# Fitting a minibinder to a strand of an ASCH domain

A histidine in a surface loop is the landmark of this site on the ASCH domain-containing protein from Staphylococcus auricularis. The site also takes in a strand near the target's C-terminus and the end of a helix. All structures and binding outcomes below come from computation, and none has been measured.

Target sequence: MELQQLIGPTDSVILLSLQEPYFNKILSGEKHYEYRKRFKKHSTKALIYISKTQKQVVGMIQFGQPVIDRVDEIAAIAERDQPGHYDAIKSYLGEAKQGYAIPVEAVYLFELVTLAELKRQDPSFSVPQSYRGIQPSDPIWELVRHLEVKQRVISDDC

Starting minibinder, 72 residues: QETPAQLAKRLFKEVEAAKGVKADPFRPARVRVYDDRTANVRIPLRGNAGAVLFAFHREGDRWVHVKTELVR

Structure prediction before any mutation:
Amino acid sequence: MELQQLIGPTDSVILLSLQEPYFNKILSGEKHYEYRKRFKKHSTKALIYISKTQKQVVGMIQFGQPVIDRVDEIAAIAERDQPGHYDAIKSYLGEAKQGYAIPVEAVYLFELVTLAELKRQDPSFSVPQSYRGIQPSDPIWELVRHLEVKQRVISDDC
Amino acid sequence: QETPAQLAKRLFKEVEAAKGVKADPFRPARVRVYDDRTANVRIPLRGNAGAVLFAFHREGDRWVHVKTELVR
């Protein structure tokens, strides 16, 4: 199964920067939500760039419909998701009017794509500080669309 | 044929009875498929009690339970 088979013609696709420890907890199933000050207000498919350590695109996360609420309500979700994380998430969101708790519905891992490969495909490529949209015309799409999915992690709500 | 998720849910009822634990109502189970023959299912436990991990291996067209662990 290739990456392009997981992406429909109307899907919102982004490139998201995430640090390795947080991604590993998503893979293990210890972490069920991503928390952001700003995000898309609907489900999205996110190509994951592991910042700082690996500096590679490693996979794709299927995000569901975000929960958008007051900071303390988002921190409460974080406490239920990962006990002991209320204060950290509340501090991260700070004085924001709202925060986003973005459920992870699936993760797909494929062959790694290095920063060097990305820049060779698109010399203007830059690592997003948080996330950015990916359009069908984006040059990096030629690099990633045929990557074979090697592993998957899927939430089961039953 | 039962999926890893279906098998894990059935096996989890035995773990509930034996250990007196309950699945977390807010955190979903996670099914990880490593390849066409290896999978696990992680079921979070209520509170800060960790999770139960079921490991499966595919034999022909069937998933076969290999191991149960209590994990963080």

That histidine is the target's His32, contacted by binder residues Arg27, Pro28 and Arg30. The binder's first strand pairs backbone to backbone with the target, its Ala29, Val31 and Val33 meeting target Asp156, Ile154 and Arg152. Each step makes several replacements in the reference, meaning the best design so far, so no replacement is tested alone.

## Around the histidine loop

Step 1 is P28G+R42P, and predicted binding is far weaker. In the reference, binder Pro28 lies against target His32 and Ser155, while binder Arg42 hydrogen-bonds to the backbone of target Gly29. The variant has no reliable pose. Glycine may loosen the loop, and proline may distort the second strand.

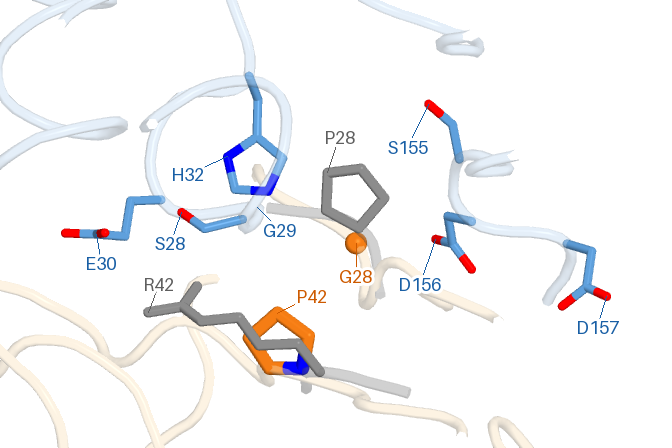
P28G+R42P, with old side chains in gray, new ones in orange, and target residues including Gly29, His32 and Ser155 in blue. Dashes in these pictures mark polar contacts in a single prediction; the text follows the consensus of the predictions, so the two can differ.

Step 2, A29N+R30S, is expected to reduce affinity greatly. Binder Arg30 reaches the backbones of target Ile26 and Val104, whereas the short serine bonds to target Gly29 and His32. Binder Asn29 lacks alanine's backbone bond to target Asp156, and the pose shifts, perhaps because both anchors are gone.

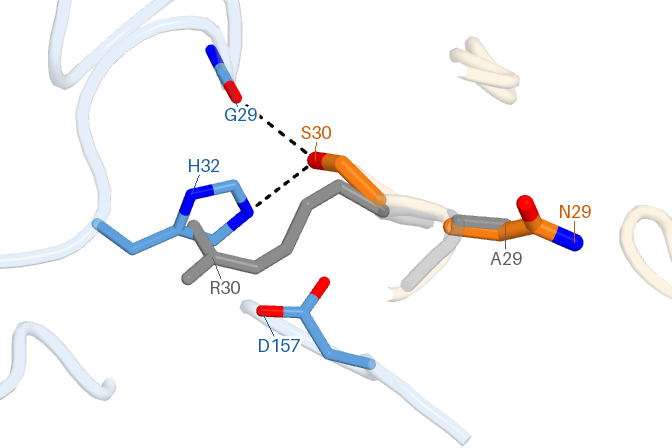
A29N+R30S near target Gly29, His32 and Asp157, with the old binder overlaid on the new pose.

With V15I+R32E+Y34G in step 3, predicted binding is much weaker, and the binder cannot be placed with confidence. Of the original residues, only Arg32 makes firm contacts, with target Gln151 and Val153. Reversing its charge could be costly, as could putting a flexible glycine into the pairing strand.

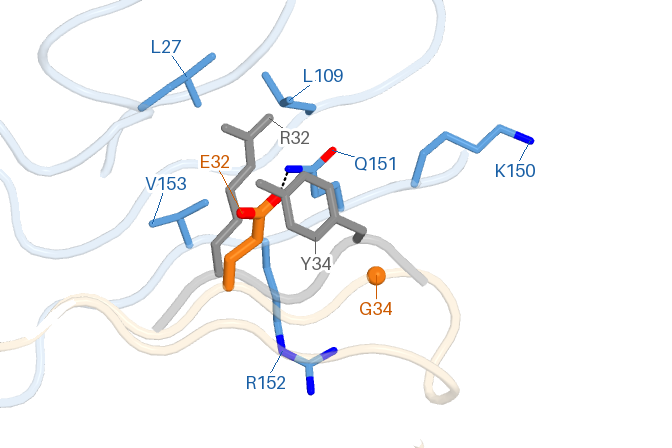
R32E+Y34G beside target Lys150, Gln151 and Val153.

Step 4 brings P28S+R30D+V33A, which is expected to reduce affinity sharply. No dependable pose emerges. Aspartate is too short to copy the reach of binder Arg30, and alanine offers less surface than binder Val33 presents to target Arg152, so either might contribute.

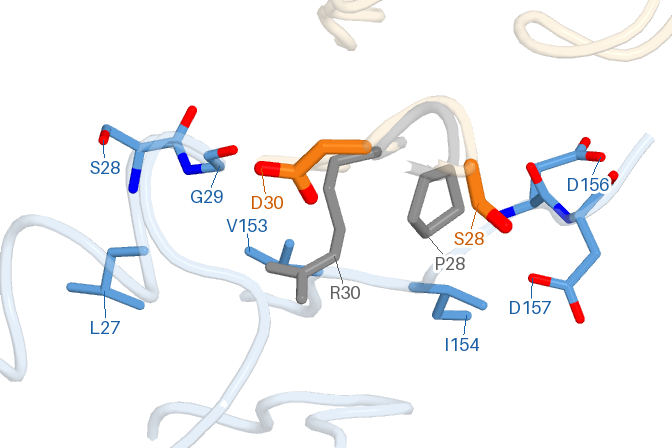
P28S+R30D overlaid on the earlier pose, near target Gly29, Val153 and Asp156.

In step 5, R27Y+R42Y gives far weaker predicted binding, again without a trustworthy pose. The two binder arginines rest against acidic target residues, Arg27 on Asp81 and Arg42 on Glu30. Neutral tyrosines would give up any electrostatic attraction there.

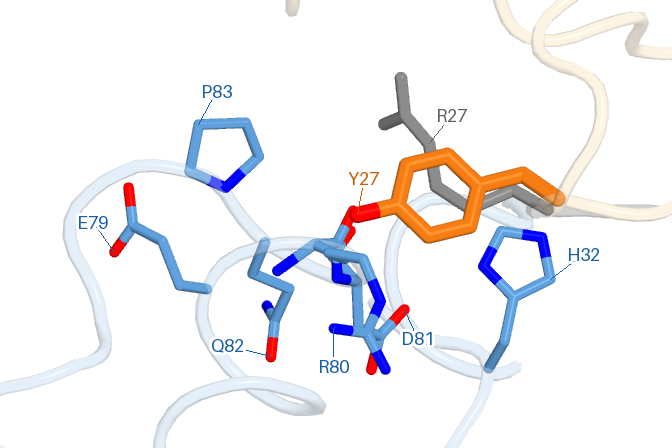
R27Y overlaid on the earlier pose, near target His32, Arg80 and Asp81.

## The strand pairing and its flanks

Step 6, R27H+V31I+D35E, is expected to reduce affinity substantially. It does add contacts: binder His27 bonds to the backbones of target Arg80 and Asp81, and binder Glu35 extends the pairing to target Lys150. However, binder Pro28 loses its bond to target His32, and binder Arg30 its bond to target Val104. Gains at the edges apparently fail to repay losses at the center.

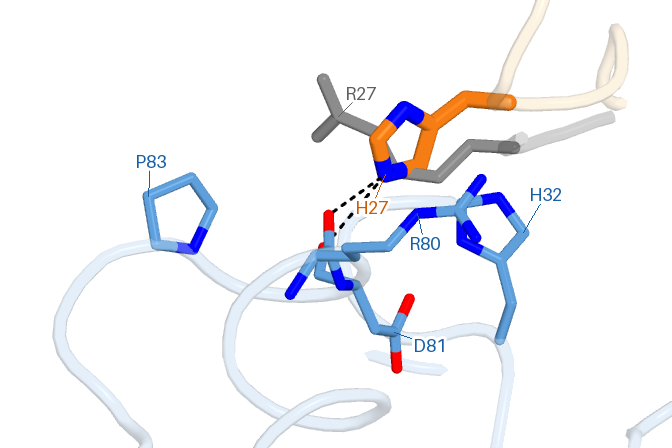
R27H among target His32, Arg80, Asp81 and Pro83.

For A29K+R42N in step 7, predicted binding is much weaker. Lysine might seem a natural partner for target Asp156, but there is no reliable pose to support that pairing. Asparagine may also be too short to replace the bond from binder Arg42 to target Gly29.

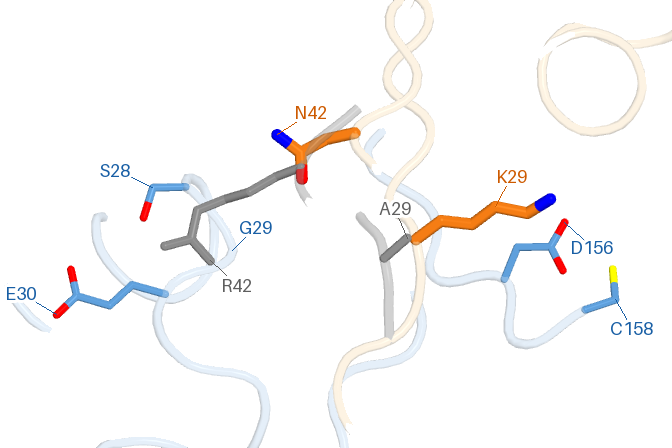
A29K+R42N with target Gly29, Glu30 and Asp156.

Step 8 combines R32E+D35W+P44T and is expected to reduce affinity by a wide margin. Binder Asp35 and Pro44 only graze the target in the reference. As in step 3, glutamate at binder position 32 accompanies an uncertain pose, which makes it a suspect without proving the case.

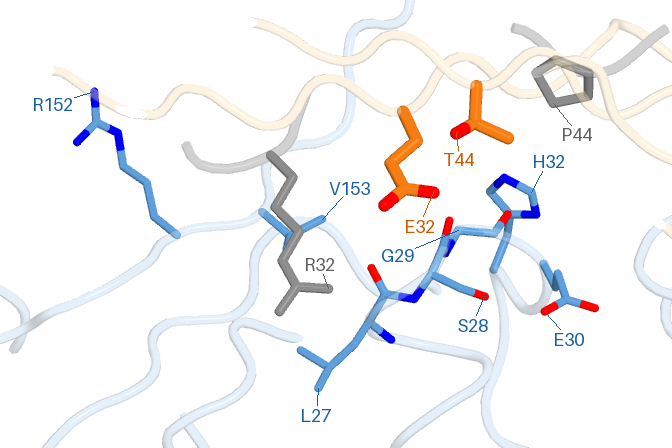
R32E+P44T overlaid on the earlier pose, near target Ser28, His32 and Val153.

After F26S+P28L+Y34A in step 9, predicted binding is far weaker. Serine gives up the contact between binder Phe26 and target Arg80, and binder Leu28 lies along target Ser155 to Asp157. Binder positions 27, 28 and 30 all stop packing against target His32, which plausibly outweighs a new backbone bond to target Lys150.

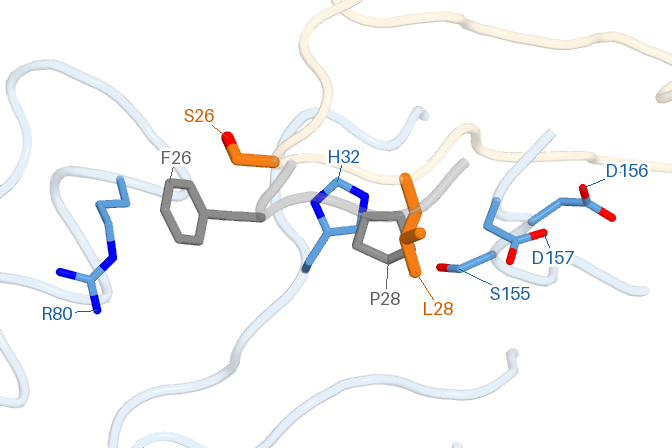
F26S+P28L with target His32, Arg80 and Ser155 to Asp157.

## Side chains along the first strand

Step 10, A29L+Y34L, is expected to enhance affinity. Binder Leu29 rests against target Asp156, although the backbone bond there drops out, as does the bond from binder Arg30 to target Ile26. Binder Leu34 is as peripheral as the tyrosine. Leucine may bury more surface, but the contacts explain the gain poorly. This variant becomes the reference.

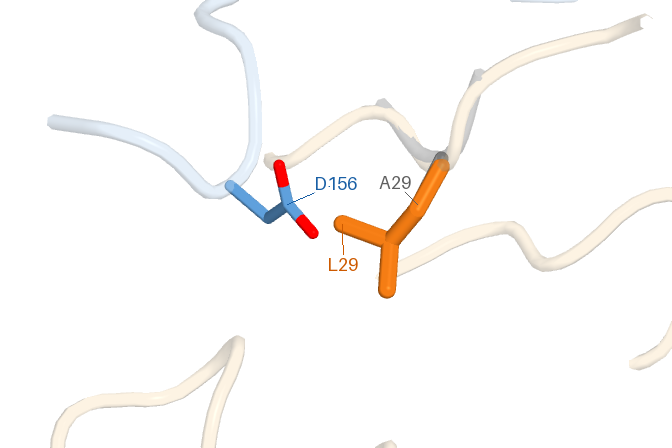
A29L next to target Asp156.

Adding R32F+A39V in step 11 makes predicted binding stronger. Binder Phe32 gives up arginine's hydrogen bond to target Gln151 and lies against target Ser28 and Val153, suggesting that this patch suits a nonpolar ring. Binder Val39 has no lasting target contact, so any effect is probably internal. Both replacements carry forward.

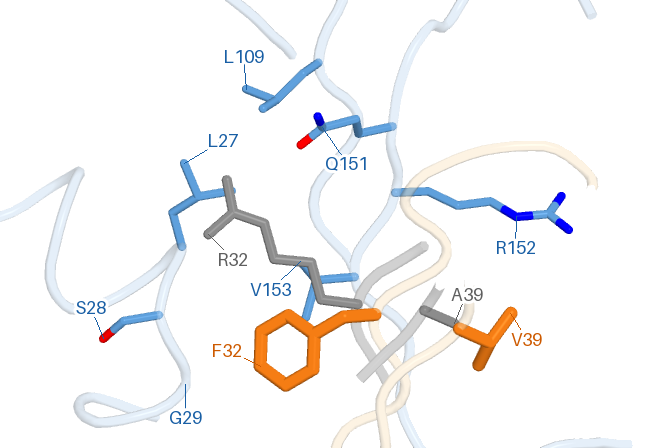
R32F+A39V with target Ser28, Gln151 and Val153.

Step 12 is A5V+A23K+R30W, which is expected to enhance affinity. In the reference, binder Arg30 bonds to target Val104 and Ser155 and touches Val153. Tryptophan instead bonds to the backbone of target Ile26 and covers target Gly29, His32, Val104, Val153 and Ser155. The backbone bond from binder Leu29 to target Asp156 also forms.

The indole, a broad ring with its own hydrogen-bond donor, is a plausible explanation, though the other two replacements could act without any firm target contact. All three join the reference.

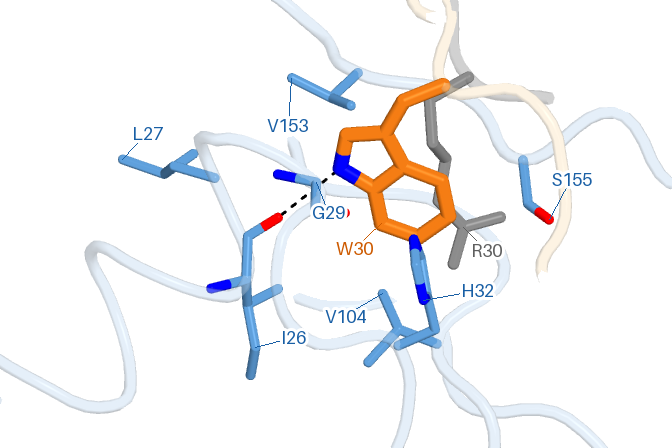
R30W among target Ile26, Gly29, His32, Val104, Val153 and Ser155.

Step 13 tries F26E+L29V, and predicted binding is much weaker. Binder Phe26 by now touches target Tyr33, Arg80 and Asp81, and glutamate holds none of them. Binder Val29 keeps leucine's contacts with target Asp156, so the missing ring is the likelier cause.

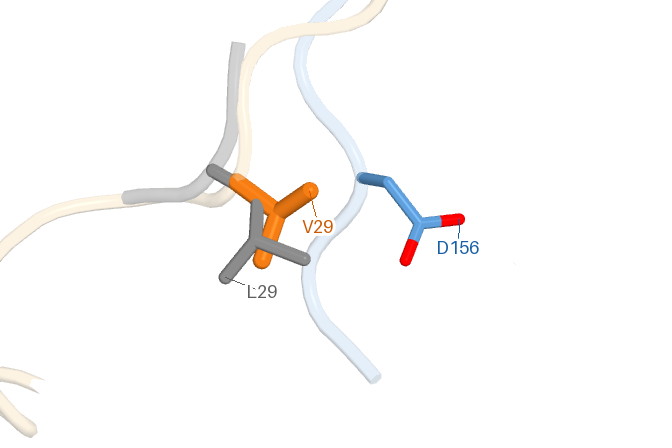
L29V next to target Asp156.

V5T+L34I, in step 14, leaves predicted binding about the same. Both binder positions only brush the target before and after. The salt bridge from binder Lys9 to target Asp156 disappears, suggesting that it is dispensable here. The reference stays as it is.

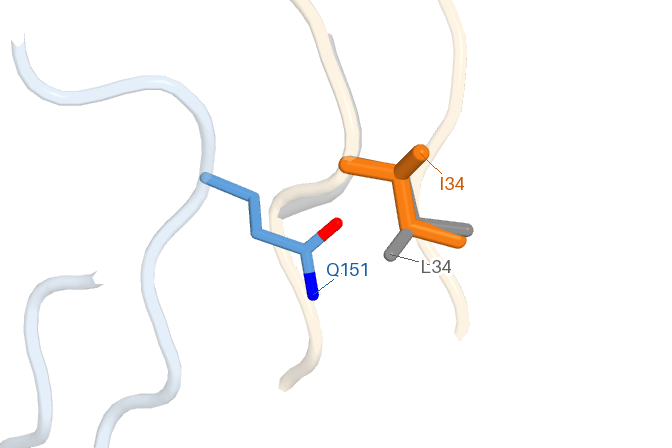
L34I beside target Gln151.

Step 15, P28I+W30R+F32E, is expected to reduce affinity severely, and no convincing pose is found. Both binder rings over target Val153 give way to charged side chains, and the proline against target His32 is gone. Earlier references dock with Arg30, so that replacement alone is unlikely to explain the lost pose.

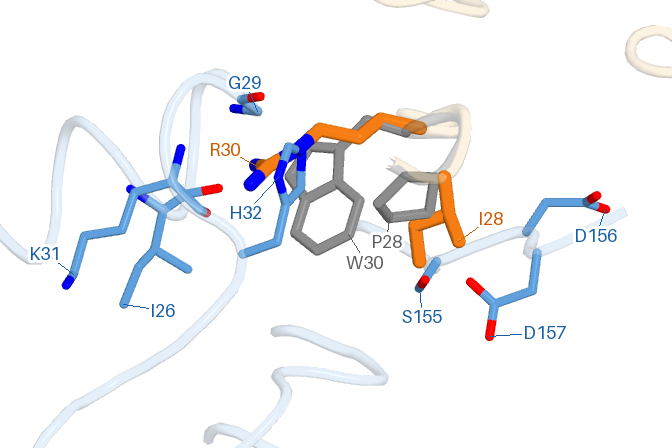
P28I+W30R overlaid on the earlier pose, near target Ile26, His32 and Ser155.

With W30Q+F32I in step 16, predicted binding is weaker. Binder Gln30 bonds to target His32 but lacks tryptophan's contacts with target Ile26 and Val104. Binder Ile32 keeps target Val153 and loses Ser28. The smaller side chains seem to fill this surface less completely.

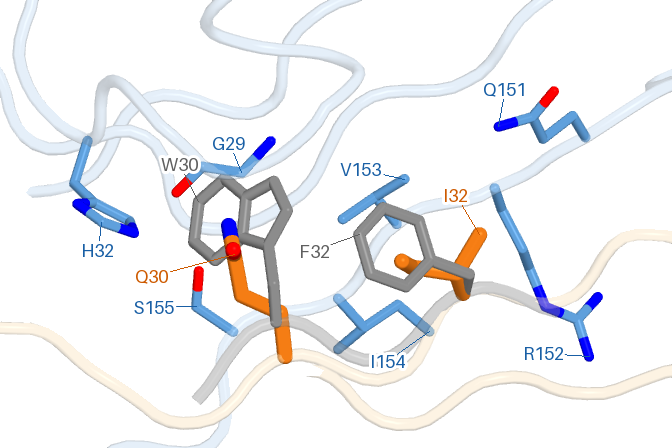
W30Q+F32I with target Gly29, His32, Val153 and Ser155.

## The loop leading into the strand

Step 17, F26Y+P28T, is expected to reduce affinity. Binder Tyr26 retains target Arg80 but loses Tyr33 and Asp81, while binder Thr28 leaves target His32 and bonds to Ser155. The added hydroxyl may fit poorly, or the loop may need proline's rigidity.

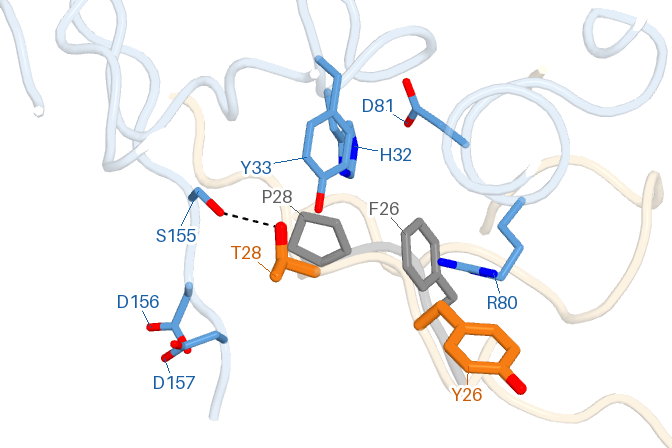
F26Y+P28T with target His32, Tyr33, Arg80 and Ser155.

In step 18, R27T+L29I makes predicted binding far weaker. Binder Thr27 still touches target His32 but no longer reaches Asp81, and binder Trp30 loses its bond to target Ile26. Binder Ile29 preserves the contacts with target Asp156, which points toward the loss of the long, positive arginine, although branching at position 29 could also matter.

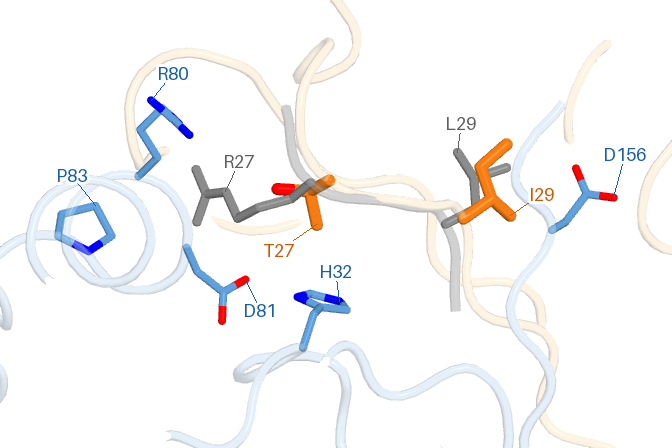
R27T+L29I with target His32, Asp81 and Asp156.

Step 19 is F26L+L29P+W30R, and it is expected to reduce affinity greatly. Binder Leu26 scarcely reaches target Arg80, and binder Arg30 lacks tryptophan's contacts with target Ile26, Gly29 and His32. Binder Pro29 keeps the backbone bond to target Asp156, so removing the two aromatic rings is the more apparent cost.

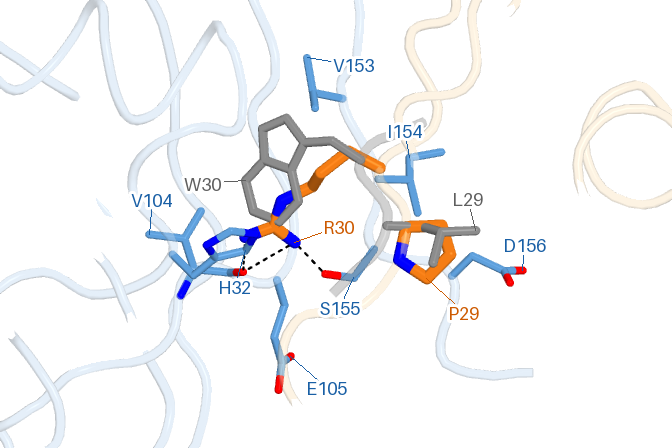
L29P+W30R with target His32, Val104, Ser155 and Asp156.

## The interface as a whole

The best design is the one from step 12, carrying A5V+A23K+A29L+R30W+R32F+Y34L+A39V. Its predicted binding is far stronger than that of the starting design, and its interface is modelled with confidence.

Final sequence: QETPVQLAKRLFKEVEAAKGVKKDPFRPLWVFVLDDRTVNVRIPLRGNAGAVLFAFHREGDRWVHVKTELVR

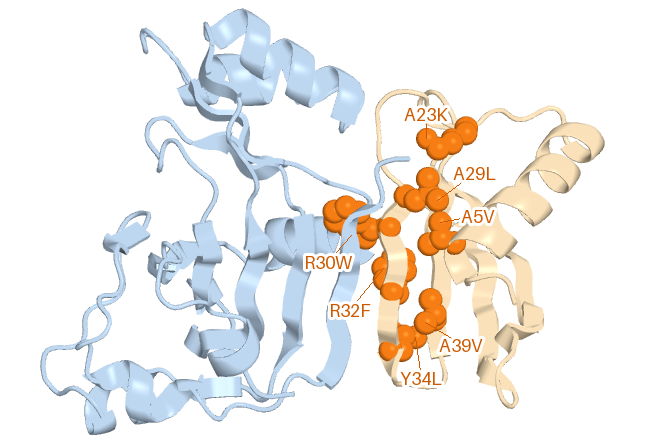
The final complex, with the target in pale blue, the binder in pale orange, and side chains that differ from the start as orange spheres.

The predictions favor a binder strand whose positions 29, 31 and 33 pair with the backbone of target Asp156, Ile154 and Arg152, with leucine at 29. Between these, they favor aromatic side chains: binder Trp30 spanning target His32, Val104 and Val153 while bonding to Ile26, and binder Phe32 over target Ser28 and Val153.

In the binder's loop, they favor Phe26 against target Tyr33 and Arg80, a long, positive Arg27 by target Asp81, and a rigid Pro28 on target His32. Binder Arg42 supports these by bonding to the backbone of target Ser28 and Gly29.

Since every replacement comes in a group, the cautions are inferences. The predictions argue against acidic residues at binder positions 26, 30 and 32, against small side chains in place of the rings, and against trading contact with target His32 for extra bonds at the edge of the site.